Nanobody mutants against a DUF2283 domain-containing protein

Target, a DUF2283 domain-containing protein from Nitrososphaerota incertae sedis: MEEAVRKLRIMGAYAHYDDEADTLYIHIGDREAREAVEIEEGVIIDLDKEGEIAGITITGIKQRIKT

Starting nanobody (both chains numbered sequentially): QVKLQESGGGLVQPGGSLRLSCASSVPLLSFALMGWYRQAPGKQRELVAGILRVSSANYADSVKGRFTISRDDAKNTVFLQMNSLTTEDTAVYYCNAKAWNGPRFENYWGQGTQVTVSS

The two are predicted to dock like this:
Amino acid sequence: MEEAVRKLRIMGAYAHYDDEADTLYIHIGDREAREAVEIEEGVIIDLDKEGEIAGITITGIKQRIKT
Amino acid sequence: QVKLQESGGGLVQPGGSLRLSCASSVPLLSFALMGWYRQAPGKQRELVAGILRVSSANYADSVKGRFTISRDDAKNTVFLQMNSLTTEDTAVYYCNAKAWNGPRFENYWGQGTQVTVSS
């Protein structure tokens, strides 16, 4: 876990899990979301003005892990 | 500086309706998630409704079918339409927004607006 977080920071990506909303958010670099697209139920891709991925949002994490 | 301001709370009879508004000082696309939370006296704060950048919404089981969250990006405002209110809905309602600030995932809160459902 600790090493994976360090690798994400080196790549300029950050991850946060919001337990209250059961949502995982991944943010890439200092890119600003200009557009968002839901590619499947509960999986959202944020795009910057150049069309590069700025973030990923995944809802319903507990259901996906089948706990 | 991000500022959130709630409005629309008040006193209403059971079965009535209210619409809450949350105005943001910054564009709503800045936030990964916005939502409404509520806290009744002596209870823990609970999520009522959330809305994503793509306008997908989620609700607590206790409000499904009665409450609707929506957003108006042109007005930088998120709404909570509350119908069929009961005394169990009495609480302070808080607007919340979540966004990255560099490496930190930040929560921004409004000051809250009181909703009282009473005969």

All structures and outcomes described here were predicted by a model, and none was measured experimentally.

The first mutant carried L29->W, L33->I, S56->R and F105->I, and it ranked higher than the starting nanobody. In CDR1, W29 lay along target residues A33 to A36, which leucine had hardly reached, and I33 met target Y25. In CDR2, R56 replaced a hydrogen bond to target E38 with a salt bridge, while I105 in CDR3 kept target H16 but lost Y25. The broad tryptophan ring may have helped, though no mutation was tested alone. This mutant became the running best.

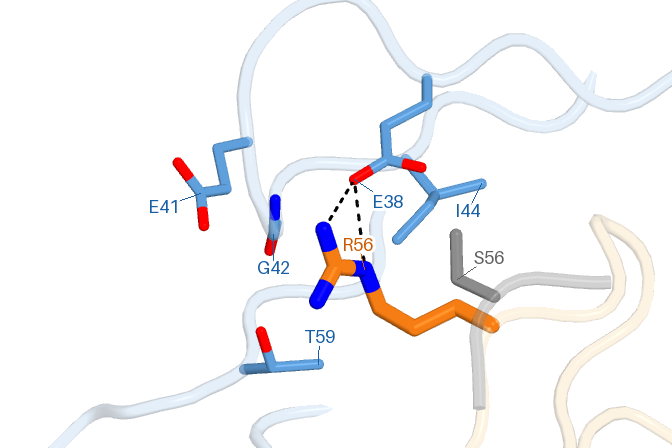
S56->R near target E38 and G42, with the old side chain gray, the new one orange and target residues blue. The close-ups each come from a single predicted structure, whose polar contacts are dashed; only those that persist from model to model count as bonds in the text.

Adding N58->I and G102->K was predicted to stabilize the complex greatly. Glycine had offered little to target Y14 and H27, whereas K102 rested against both, hydrogen-bonded to the backbone of target G29 and formed a salt bridge with target D30. Lysine's long stem and charged tip plausibly suited this patch of rings beside an acid. Binder position 58 made only marginal contact before and after, but its share could not be separated. Both mutations were carried forward.

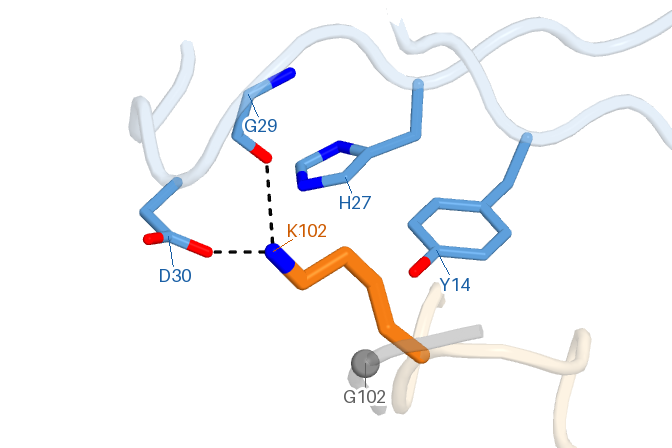
G102->K with target Y14, H27, G29 and D30.

A mutant with W29->D, I33->L, I58->N and K98->R ranked far lower than the running best. D29 lost the tryptophan's packing on target R34, E35 and A36, and N58 made no lasting contact. R98 gained a salt bridge to target D18, which apparently did not make up for the losses.

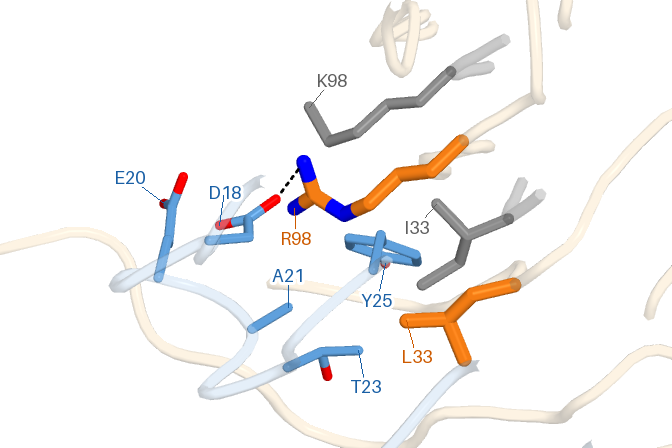
K98->R and I33->L with target D18, A21 and Y25.

Together, A32->Y, I33->Q, R53->Y and I105->T were predicted to destabilize the complex strongly. The model could not place this mutant reliably, so its contacts were unknown. The mutations removed the charge that had paired with target D46 and changed nonpolar side chains around target Y25, either of which could have mattered.

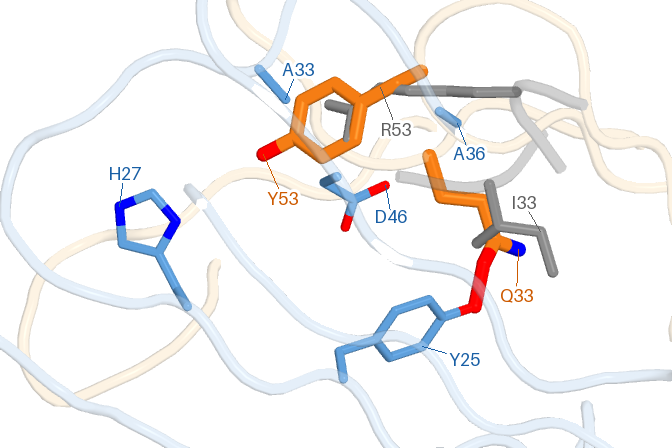
R53->Y and I33->Q with target Y25, A36 and D46.

With I33->L and N107->F, the design ranked far lower. L33 lay against target Y25 as isoleucine had, and F107 only brushed target H16, where asparagine had made no lasting contact. Binder L47 left target E20, while binder K98 gained a salt bridge to target D18. These shifts did not explain so large a drop.

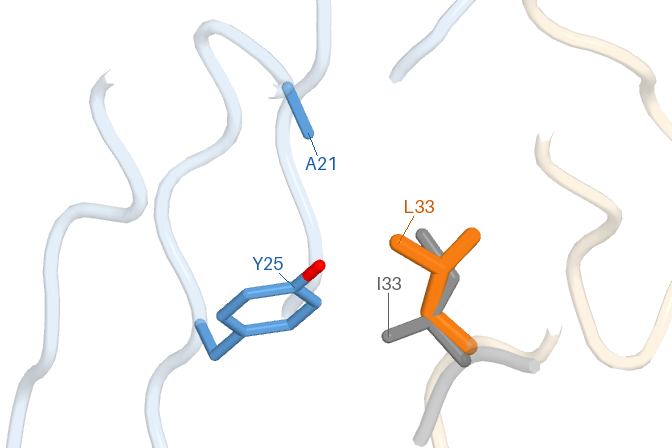
I33->L beside target A21 and Y25.

The combination of A32->L, I33->L, R56->S and I105->F ranked higher and became the running best. Where I105 had touched target H16 and Y25, F105 spread over the target strands at Y14 to H16 and Y25 to H27, an aromatic-rich surface likely to suit a flat ring. L32 and L33 both stayed on target Y25, and S56 returned to a hydrogen bond with target E38. Positions 33, 56 and 105 of the binder thus regained their starting residues, suggesting that their earlier mutations had been dispensable and that L33 was not harmful in itself.

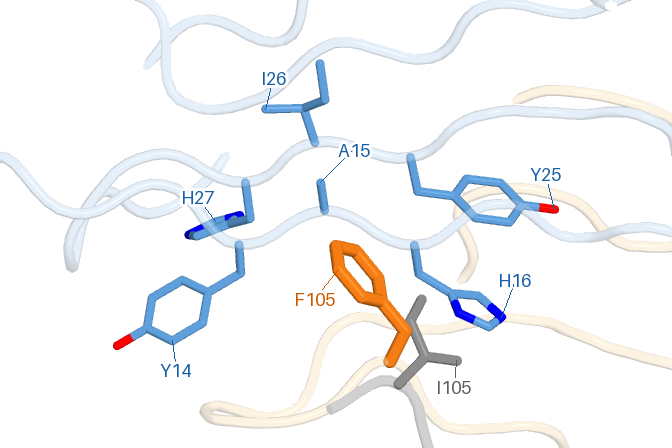
I105->F with target Y14 to H16 and Y25 to H27.

R53->H with F105->S was predicted to destabilize the complex sharply. H53 touched target A36 but lacked arginine's salt bridge to target D46. S105 hydrogen-bonded to target H16, probably a poor exchange for the ring's broad packing.

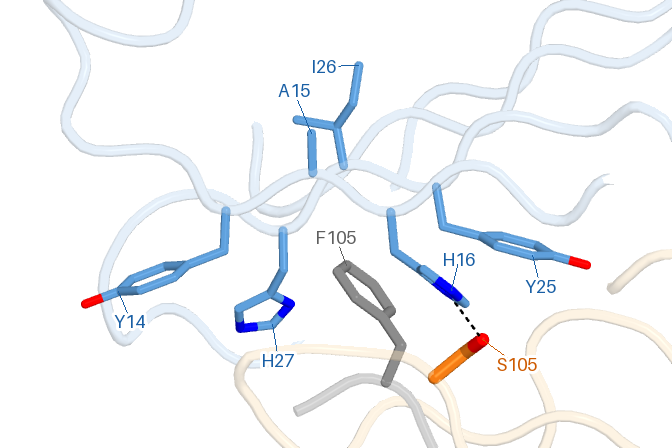
F105->S with target Y14, H16, Y25 and H27.

The pair L52->I and K98->R ranked far below the running best. Binder residue 52 shifted from target I44 toward T23, and R98 formed salt bridges with both target D18 and E20 but left Y25. Binder L33 also lost target Y25, and binder V54 lost target A36 and V37. Even these conservative mutations seemed to disturb the surrounding fit.

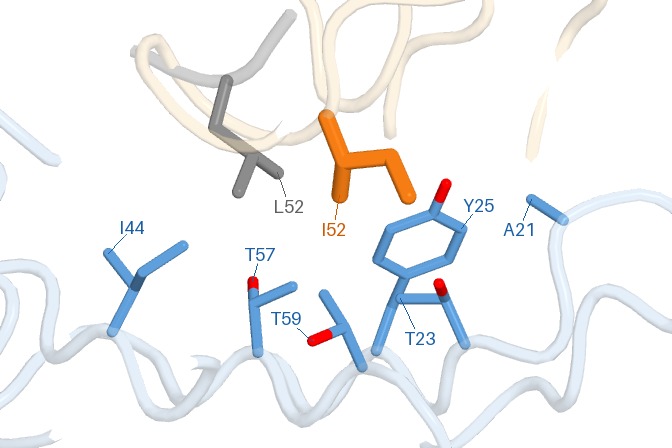
L52->I among target T23, I44, T57 and T59.

Introducing W29->P, L33->S, R53->N and I58->A sent the design much lower in rank. No dependable placement emerged. The smaller side chains may have given up the packing on target A33 to A36, Y25 and T59, and asparagine had no charge to offer target D46.

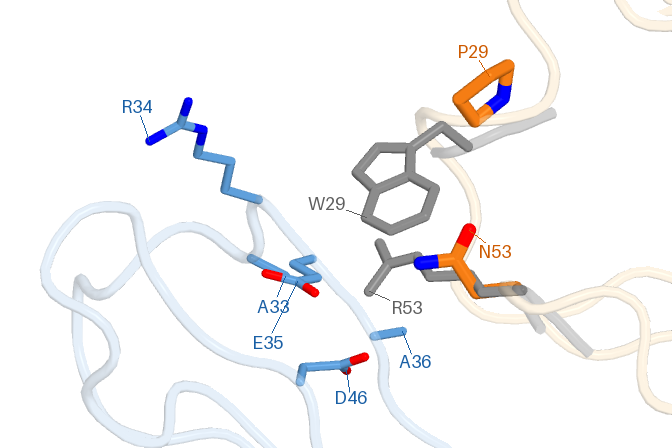
W29->P and R53->N with target A33 to A36 and D46.

For L32->I and W100->N, the prediction was a large destabilization of the complex. I32 still met target Y25. N100 kept a hydrogen bond to target H27 but lost target Y14, and binder F105 slipped off target I26 and H27. This suggested that the tryptophan's bulk mattered beyond its hydrogen bond.

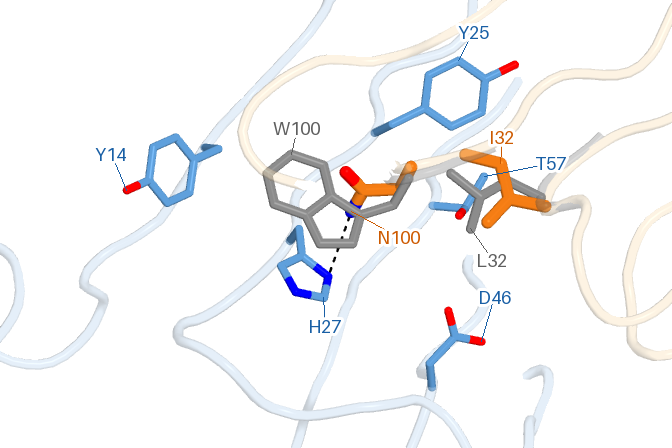
W100->N and L32->I with target Y14, Y25 and H27.

The mutant bearing W29->Y, R53->K, V54->H and F105->Q ranked far lower. Y29 and H54 hydrogen-bonded to the target backbone, and K53 preserved the salt bridge to target D46. However, H54 lost valine's contact with target I44, and Q105 retained only target H16. Polar contacts appeared not to replace the missing nonpolar packing.

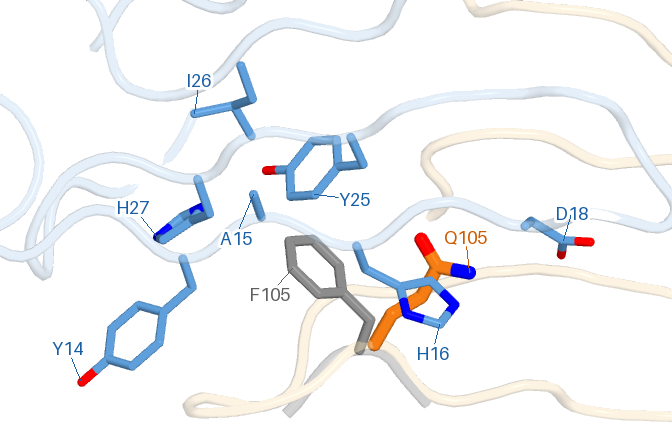
F105->Q with target Y14, H16, Y25 and H27.

L33->R and K98->Y were predicted to destabilize the complex markedly. R33 took over the salt bridge to target D18 from binder K98 and hydrogen-bonded to target Y25, while Y98 lay on target H16 and Y25. Binder L52 lost target T59. The contacts gave no clear cause, although burying arginine in place of leucine may have been costly.

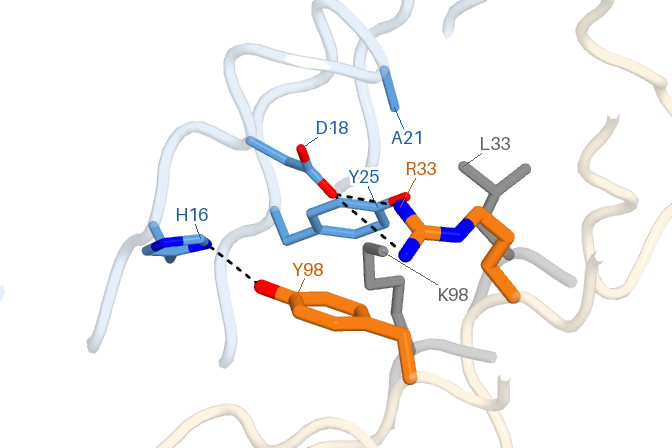
K98->Y and L33->R with target H16, D18 and Y25.

A mutant combining W29->Q, V54->L, K98->Y and W100->T ranked much lower. Its position on the target was too uncertain to read contacts from. Removing both tryptophans and the lysine that had paired with target D18 was a plausible cause.

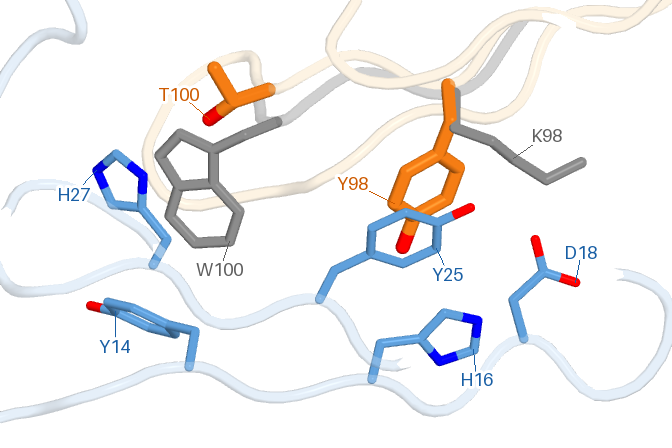
K98->Y and W100->T, laid onto the earlier design's pose, with target Y14, D18, Y25 and H27.

The set L33->F, K98->S, P103->D and F105->N was predicted to destabilize the complex severely. S98 lost the salt bridge to target D18, N105 held only target H16, and binder K102 parted from target D30. Added packing by F33 on target A21 and by D103 on target Y14 evidently did not compensate.

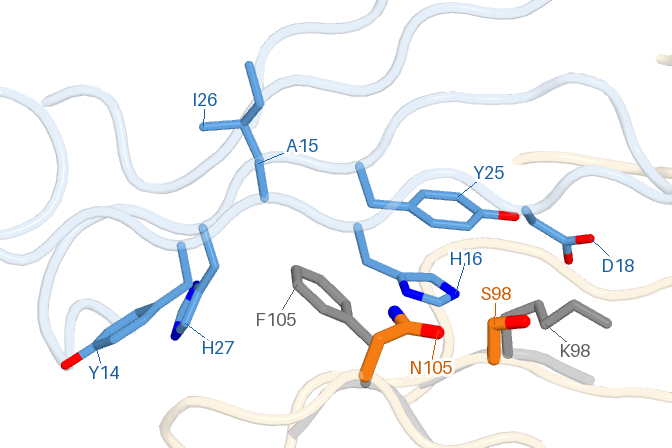
F105->N and K98->S with target H16, D18 and Y25.

With W29->Y, L52->T, K98->Q and W100->S, the nanobody ranked far below the running best. Y29 hydrogen-bonded to the target backbone but covered less of it, T52 lost target T59, and S100 kept only a hydrogen bond to target H27. The salt bridges to target D18 and D30 also disappeared, so both packing and charge pairing probably suffered.

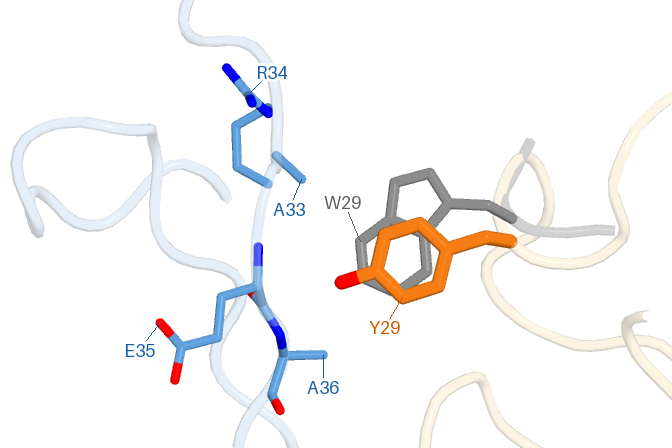
W29->Y beside target A33 to A36.

Pairing L33->F with I58->Y gave a much lower rank. F33 stayed on target Y25, but Y58 lost isoleucine's contact with target T59, and binder L52 moved from target I44 and T59 to T57. The rings may have been too bulky for this arrangement.

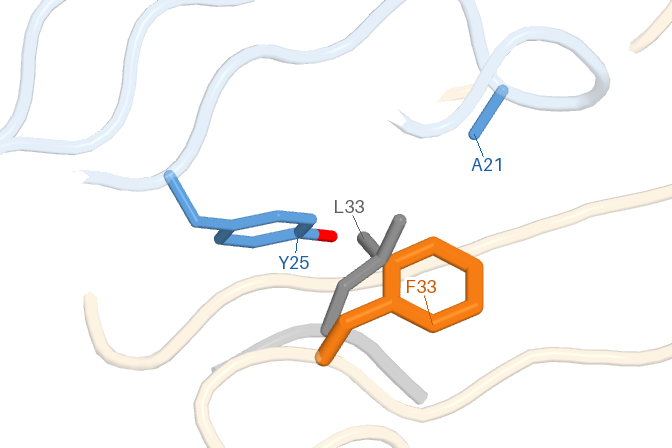
L33->F beside target A21 and Y25.

The best design overall was the sixth mutant, which ranked far higher than the start and had a confidently predicted interface. Its net mutations were L29->W, A32->L, N58->I and G102->K.

Final nanobody: QVKLQESGGGLVQPGGSLRLSCASSVPLWSFLLMGWYRQAPGKQRELVAGILRVSSAIYADSVKGRFTISRDDAKNTVFLQMNSLTTEDTAVYYCNAKAWNKPRFENYWGQGTQVTVSS

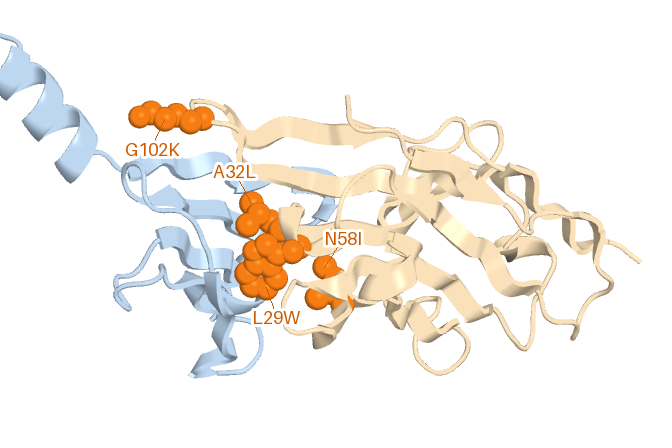
The whole final complex, with the target pale blue, the binder pale orange and side chains that differ from the start as orange spheres.

Because mutations always came in groups, preferences at single positions remained inferences. The predictions favored large aromatic side chains on the binder: W29 along target A33 to A36, W100 on target Y14 and H27, and F105 across the strands bearing target H16 and Y25. Around them they favored aliphatic residues, with L32 and L33 on target Y25, L52 on target I44 and T59, V54 on target A36 to E38 and I44, and I58 on target T59.

They also favored a positive partner for several target acids: binder K98 for D18, framework R45 for E20, K102 for D30 and R53 for D46. At target E38, a hydrogen bond from binder S56 sufficed. The changes to avoid, by these predictions, were trading the aromatic rings for small or polar side chains, removing those charges, putting bulkier residues at binder positions 33 and 58, and gaining a hydrogen bond or salt bridge at the expense of packing.